# Mutating a minibinder against an ABC transporter ATP-binding protein

The target is an ABC transporter ATP-binding protein from Methylophilaceae.

Target sequence: MSETRQPVHRNLEGEQEYVAAISEVIEKAQRTLHIFDIDLSSAGYQSVQRYEALRDFMVRSRNSTLVFVLHDTAYFERYCPRLMNLLKLYSHRISVLQTQEQGRSANDPFLIADEMHYVHRFHADGTRSKVGWDDHAGASALDERFQQLLETAQPAVSATTLGL

Starting binder: SVESFTRRERAAALILYAQQAGALRASGGRGRSLDGLVERVVRSPRAGRLFIDAARRVARDPDFSPERRRAAEVLLELLLEERRRRAR

The predicted pose of the binder on its target:
């Protein structure tokens, strides 16, 4: 039983703190990661370190799931080859979806782990963000936003066609 | 009834659909809602069987989380209802 059940959150300033906070939250994640971003061009997703962290997350539990919701998949596909390989290896537990319609107006990237840990960048072009730990209320609010993005989203990465 | 599924349940089913499409190397059904994706898949008897079997397997496996099993139950019921609709 975890001894740290009290919600903790901290305001962050600048890209370096944001990238570090994402790494910390991914490292703690056990079962679910929900990630909304514009295109993954920030936050170090092309790096070996980010790949290794997400790979370790997928290995931590055989039932873990990773979901990306992006406005644009081109950067991910072109500049994140390690993550693309991870997607192929774990295609039954990793999903990439693209926002549609009103969901495309969202401009505040966020990551949610295990419905209780999160990083929230208040504006994609801004410098301020927030990290939360054991904060079910904060994570639930972001998860509700994630569900709203999913209402019109569509699968974005597909390997083959069954003739559909 | 499929009309009573919540927004959260339908979002979880969409995620599971995307994962099953990836695992089965199927098209993601670009530009479609979950209902449109289900309709498209069931239109092909072979694809429909594969997706139904995959969803049933997840729904029945106690090694999956309750949330993932529930998503599979939702997706399975959507697929089965669409198959019944086509048979009418």
């Amino acid at each position: 039983m975890s001894e740290t059940r009290q919600p903790v959150h901290r305001n962050l300033e600048g890209e370096q703190e944001y990238v570090a906070a994402i790494s910390e939250v991914i490292e703690k994640a056990q079962r679910t990661l929900h990630i909304f971003d514009i295109d993954l061009s920030s936050a170090g997703y092309q790096s070996v370190q980010r790949y290794e962290a997400l790979r370790d997350f997928m290995v931590r539990s055989r039932n873990s799931t990773l979901v990306f919701v992006l406005h644009d998949t081109a950067y991910f596909e072109r500049y994140c080859p390690r993550l693309m390989n991870l997607l192929k290896l774990y295609s039954h537990r990793i999903s990439v979806l693209q926002t549609q319609e009103q969901g495309r107006s969202a401009n505040d990237p966020f990551l949610i782990a295990d419905e209780m840990h999160y990083v929230h960048r208040f504006h994609a072009d801004g410098t301020r963000s927030k990290v939360g730990w054991d904060d079910h209320a904060g994570a639930s609010a972001l998860d509700e936003r994630f569900q709203q993005l999913l209402e019109t989203a569509q699968p974005a990465v597909s390997a083959t066609t069954l003739g559909l | 009834s499929v009309e009573s599924f919540t927004r959260r349940e339908r979002a979880a089913a969409l995620i599971l659909y995307a994962q099953q499409a990836g695992a089965l190397r199927a098209s993601g059904g670009r530009g479609r809602s979950l209902d449109g994706l289900v309709e498209r898949v069931v239109r092909s008897p072979r694809a429909g069987r594969l997706f139904i079997d995959a969803a049933r397997r997840v729904a029945r496996d106690p090694d999956f989380s309750p949330e993932r099993r529930r998503a599979a139950e939702v997706l399975l019921e959507l697929l089965l209802e669409e198959r019944r609709r086509r048979a009418r």

All structures and binding outcomes here come from prediction, and none has been measured.

## Glycine in place of Leu14

With glycine in place of Leu14, the binder is predicted to bind far less readily. Leu14, in the first helix, rests against the target's Leu97, and without it no reliable complex emerges. Glycine probably both empties a hydrophobic contact and loosens the helix. The starting design remains the lead.

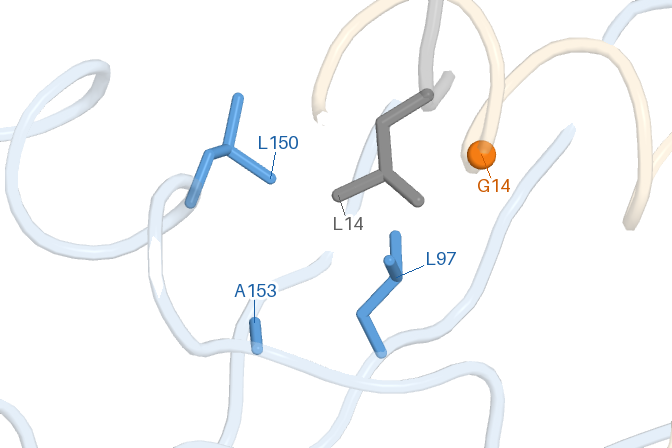
Glycine in place of Leu14, with the old side chain gray, the new residue orange, and target Leu97, Leu150 and Ala153 blue. Here and below, any dashes link polar atoms that lie close in one sampled model; the text goes by what most predictions agree on, which may be fewer bonds.

## Asparagine in place of Ala11

Asparagine in place of Ala11 sharply intensifies predicted engagement. Alanine only leans on the target's Leu150. Asparagine keeps that contact and hydrogen-bonds to the backbone and side chain of the target's Gln147, apparently outweighing a lost salt bridge between binder Arg7 and target Glu151. This design becomes the current lead.

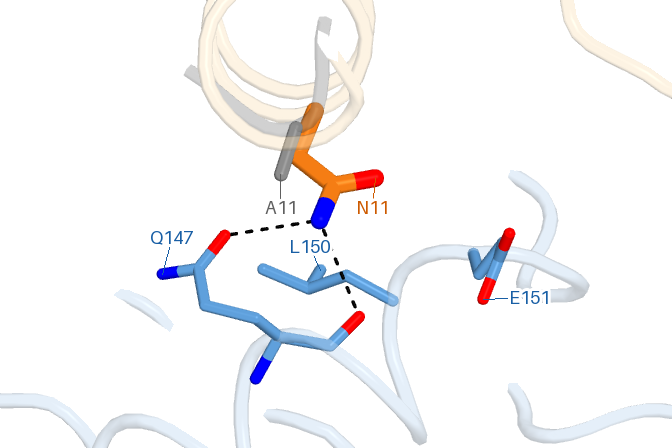
Asparagine in place of Ala11, beside target Gln147, Leu150 and Glu151.

## Tyrosine in place of Arg68

Tyrosine in place of Arg68 brings a large loss in predicted affinity. Both residues, in the fourth helix, hydrogen-bond to the backbone of the target's His92, so the local contact does not explain it. Elsewhere, binder Arg25 loses a backbone hydrogen bond to target Thr161, and binder Ala26 leaves target Leu162. The lead stands.

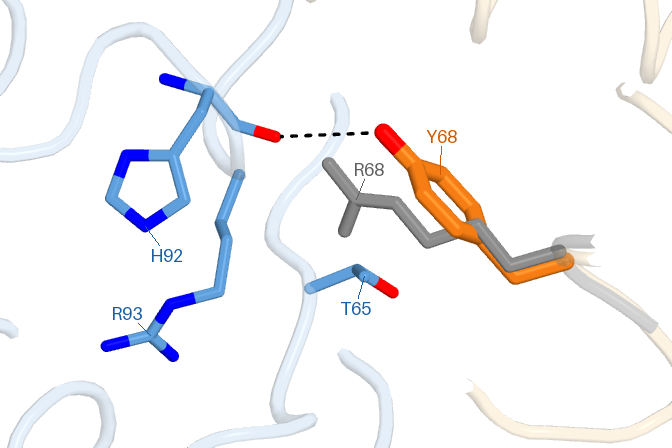
Tyrosine in place of Arg68, beside target Thr65, His92 and Arg93.

## Valine in place of Leu14

The design with valine in place of Leu14 is modelled as a much weaker binder than the current lead, and is dropped. Leucine now spans the target's Leu97 and Pro155, whereas valine seems too short and reaches only Pro155. Backbone hydrogen bonds from binder Ala26 and Gly31 to target Ser158 and Gln154 also disappear.

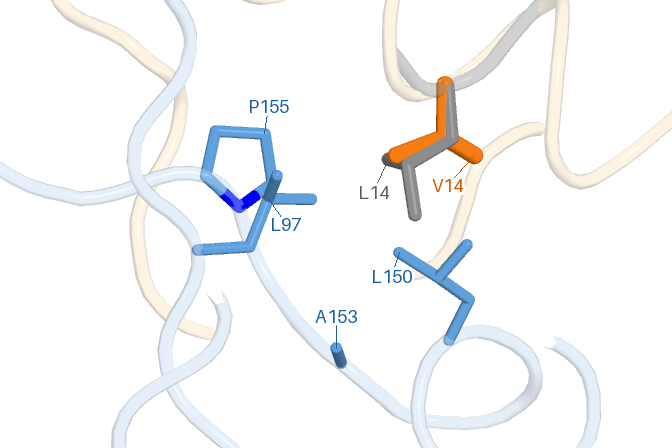
Valine in place of Leu14, beside target Leu97, Leu150, Ala153 and Pro155.

## Histidine in place of Arg7

The predicted outcome of histidine in place of Arg7 is a loss of binding. Histidine still lies against the target's Glu151 but gives up arginine's salt bridge to Glu144. Shorter and mostly neutral, it is probably a poorer partner for this acidic patch. Arginine stays.

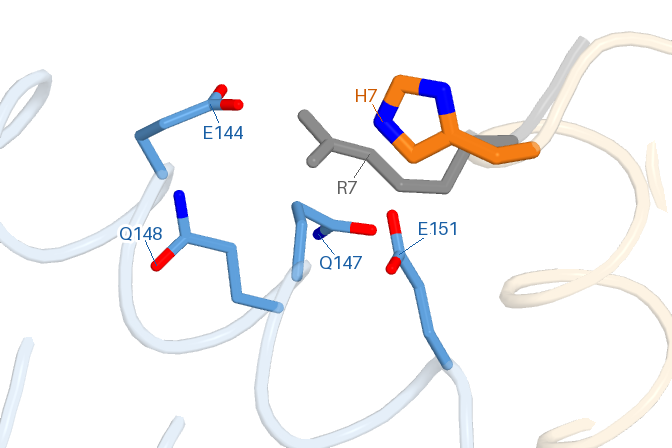
Histidine in place of Arg7, beside target Glu144, Gln147, Gln148 and Glu151.

## Phenylalanine in place of Leu37

Given phenylalanine in place of Leu37, the binder is expected to bind less readily. From the second helix, the ring keeps leucine's contact with the target's Pro155 and adds Gln154. However, binder Ala23 leaves target His92, and binder Arg25 loses contacts with target Thr160 and Thr161. The extra bulk may unsettle its neighbours, and the lead is unchanged.

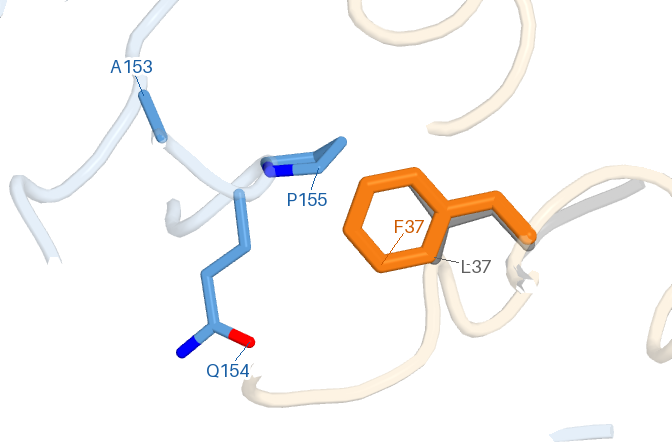
Phenylalanine in place of Leu37, beside target Ala153, Gln154 and Pro155.

## Valine in place of Arg25

With valine in place of Arg25, computed engagement wanes. Arg25, in the loop after the first helix, touches the target's Thr160 and pairs its backbone with Thr161 and Leu162. Valine meets Pro155 instead as the binder shifts. Other contacts form and break around the target's tail, so no single cause is evident. The mutation is discarded.

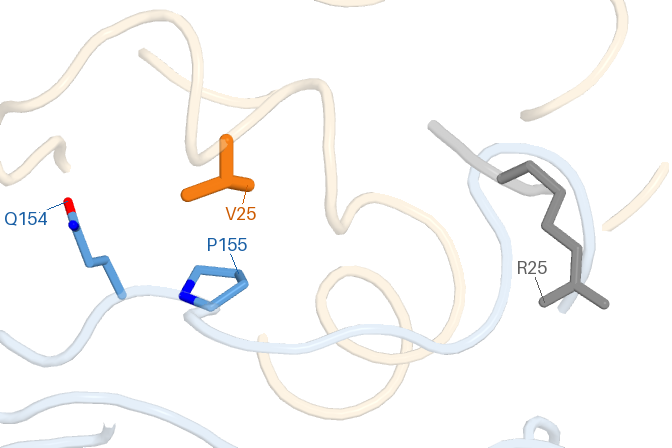
Valine in place of Arg25, with the old binder laid onto the new pose, beside target Gln154 and Pro155.

## Aspartate in place of Asn11

Aspartate in place of Asn11 causes a steep fall in predicted affinity, leaving no dependable pose. Aspartate matches asparagine in size, but its side chain cannot donate a hydrogen bond to the backbone of the target's Gln147. It would also bring negative charge near the target's Glu151. Asparagine stays.

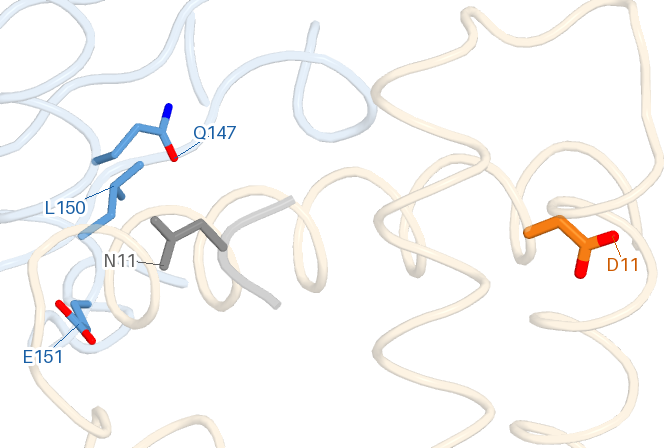
Aspartate in place of Asn11, laid onto the earlier design's pose, beside target Gln147, Leu150 and Glu151.

## Serine in place of Ala18 and glycine in place of Arg25

With serine in place of Ala18 and glycine in place of Arg25, the design is a stronger predicted binder and becomes the current lead. Ser18 trades alanine's packing on the target's Pro155 for a faint touch of Ser95 and Val96. Gly25 gives up the backbone pairing and only grazes the target from Ala159 to Leu162. These sparser contacts do not explain the gain, and neither mutation can be credited alone.

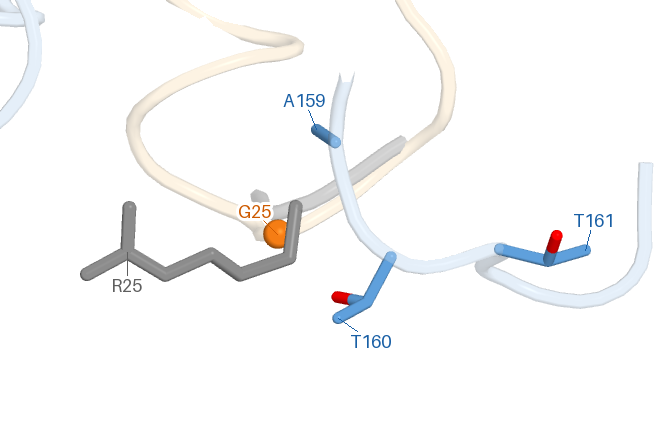
Glycine in place of Arg25, beside target Ala159, Thr160 and Thr161.

## Alanine in place of Phe64

Alanine in place of Phe64 makes no real change to predicted binding. Phenylalanine at this loop position has no lasting contact with the target, and alanine merely brushes the target's Asn63, so the position seems peripheral. The lead keeps Phe64.

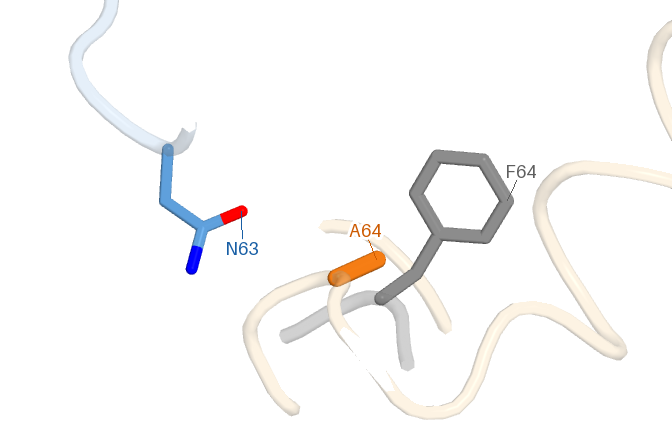
Alanine in place of Phe64, beside target Asn63.

## Isoleucine in place of Gly22

Carrying isoleucine in place of Gly22, the binder is predicted to bind more readily. Glycine, late in the first helix, hardly reaches the target's Ser91. Isoleucine settles against Ser158, Ala159 and Leu162, plausibly burying more hydrophobic surface. The pose shifts: binder Ser18 hydrogen-bonds to target Ser95 and touches Pro155, while some packing on target His92 and Arg93 and a salt bridge to Glu77 are lost. This design is now the current lead.

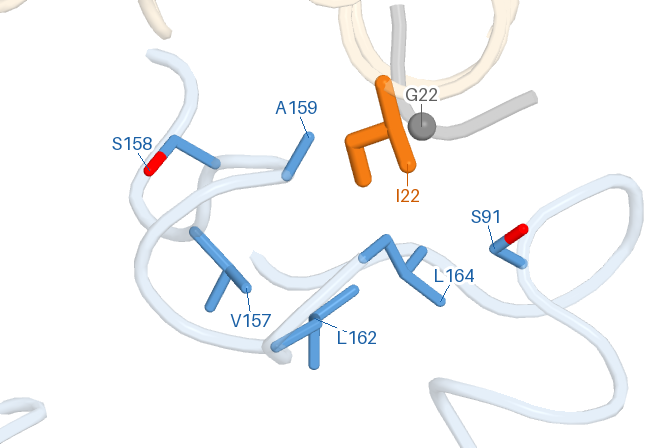
Isoleucine in place of Gly22, beside target Ser91, Val157, Ser158, Ala159, Leu162 and Leu164.

## Glutamate in place of Arg7

Glutamate in place of Arg7 weakens modelled engagement. In the current lead, arginine forms salt bridges with the target's Glu144 and Glu151. Glutamate loses them and sets a like charge beside Glu151, again suggesting that this patch prefers a cation. The lead holds.

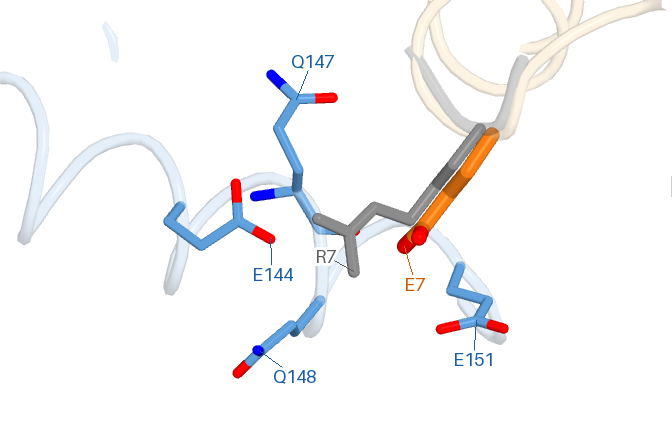
Glutamate in place of Arg7, beside target Glu144, Gln147, Gln148 and Glu151.

## Methionine in place of Leu37

Methionine in place of Leu37 leaves computed affinity about the same, and is not adopted. It covers the target's Pro155 as leucine does, although binder Ser18 and Ile22 lose contacts with target Ser95 and Ser158. A flexible hydrophobic chain seems easier to accommodate here than a ring.

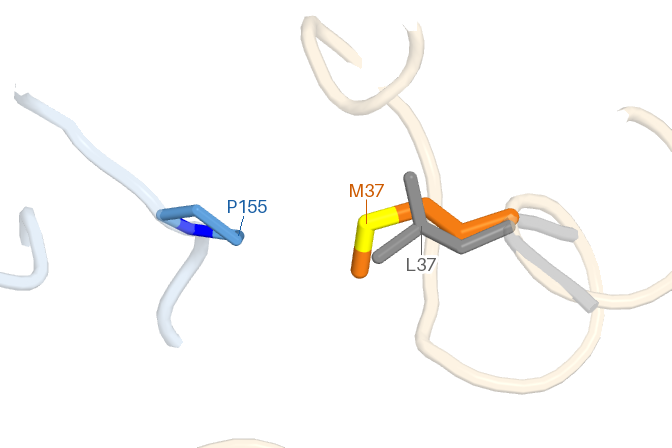
Methionine in place of Leu37, beside target Pro155.

## Glutamate in place of Arg68

The design with glutamate in place of Arg68 is a weaker predicted binder than the current lead. The hydrogen bond to the backbone of the target's His92 vanishes, and glutamate only skims target Arg31, Asn63 and Thr65. Since tyrosine keeps that bond and fares badly too, arginine's charge or shape may matter. Arg68 is retained.

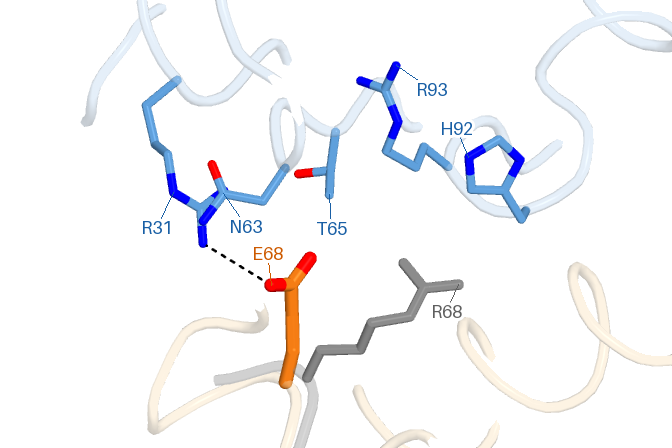
Glutamate in place of Arg68, beside target Arg31, Asn63, Thr65, His92 and Arg93.

## Glutamine in place of Asn11 and alanine in place of Gly31

The expected outcome of glutamine in place of Asn11 with alanine in place of Gly31 is a large loss of binding, with no credible pose. Glutamine may be too long to reproduce the hydrogen bonds to the target's Gln147. Alanine may strain the loop where glycine's backbone bonds to the target's Gln154. Either could be responsible, and neither is kept.

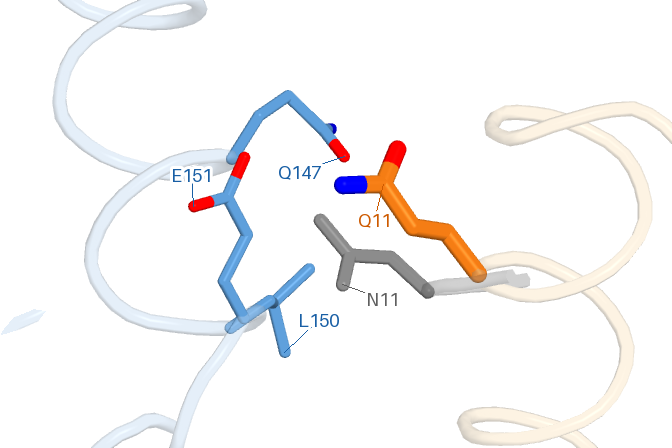
Glutamine in place of Asn11, beside target Gln147, Leu150 and Glu151.

## Tryptophan in place of Asn11

With tryptophan in place of Asn11, the binder is predicted to bind far less readily, and no convincing complex forms. The large ring probably cannot fit where asparagine nestles against the target's Gln147 and Leu150. The lead is unchanged.

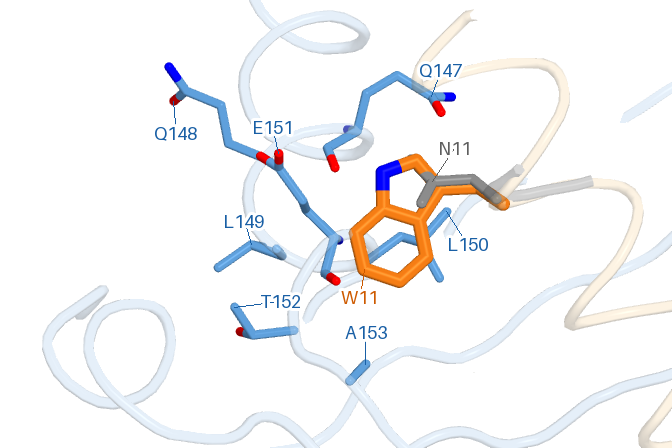
Tryptophan in place of Asn11, laid onto the earlier design's pose, beside target Gln147 through Ala153.

## Phenylalanine in place of Arg7 and glutamate in place of Arg8

With phenylalanine in place of Arg7 and glutamate in place of Arg8, predicted engagement drops sharply. The new residues still touch the target's Glu151 and Gln147, respectively, but the arginines' salt bridges to Asp143, Glu144 and Glu151 are gone. Lost charge pairing is the likely cause, though each mutation's share is unknown. Both arginines stay.

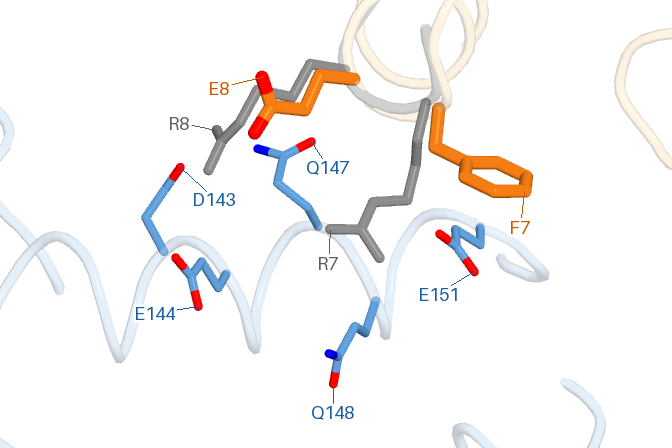
Phenylalanine in place of Arg7 and glutamate in place of Arg8, beside target Asp143, Glu144, Gln147, Gln148 and Glu151.

## Phenylalanine in place of Leu14

Phenylalanine in place of Leu14 lowers predicted affinity. Like leucine, it contacts the target's Leu97 and Pro155, but binder Ser18, Ile22 and Leu37 lose contacts with target Ser95, Ser158 and Pro155, respectively. The ring may be wedging the surfaces apart. Leucine stays.

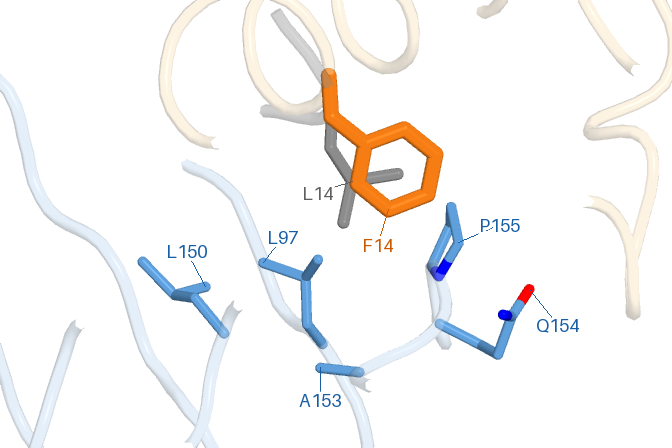
Phenylalanine in place of Leu14, beside target Leu97, Leu150, Ala153, Gln154 and Pro155.

## The resulting design

The best design carries asparagine in place of Ala11, serine in place of Ala18, isoleucine in place of Gly22 and glycine in place of Arg25. It is predicted to bind far better than the starting design, with a confidently modelled interface.

Final binder: SVESFTRRERNAALILYSQQAIALGASGGRGRSLDGLVERVVRSPRAGRLFIDAARRVARDPDFSPERRRAAEVLLELLLEERRRRAR

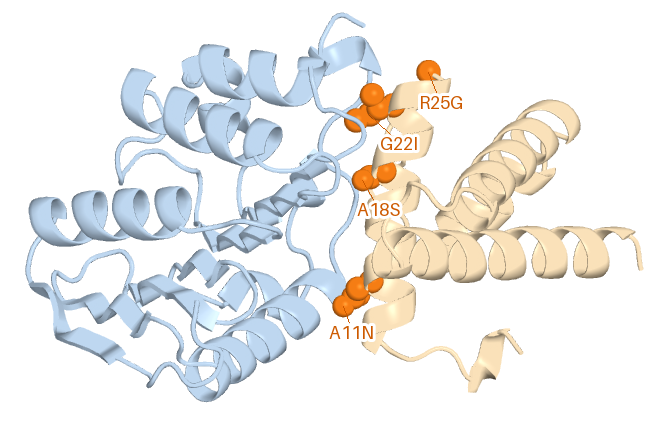
The final complex, with the target pale blue, the binder pale orange and side chains that differ from the start as orange spheres.

## What this target wants from a binder

The predictions favor an interface carried mainly by the binder's first helix. Arginines at positions 7 and 8 complement the target's Asp143, Glu144 and Glu151. Position 11 does best with asparagine, a compact, neutral hydrogen-bonding partner for the target's Gln147. Position 14 favors leucine, sized to span the target's Leu97 and Pro155, and position 22 benefits from isoleucine against Ala159 and Leu162. Ser18, which hydrogen-bonds to the target's Ser95, is favored together with Gly25, though neither is tested alone.

Beyond that helix, the predictions favor leucine or methionine at position 37, over the target's Pro155, and arginine at 68, by its His92. They argue against removing the positive charge at 7, placing acid or bulk at 11, shrinking or enlarging Leu14, and putting valine at 25 or phenylalanine at 37. A mutation that keeps its own contacts can still cost its neighbours theirs, so judge each by the whole interface.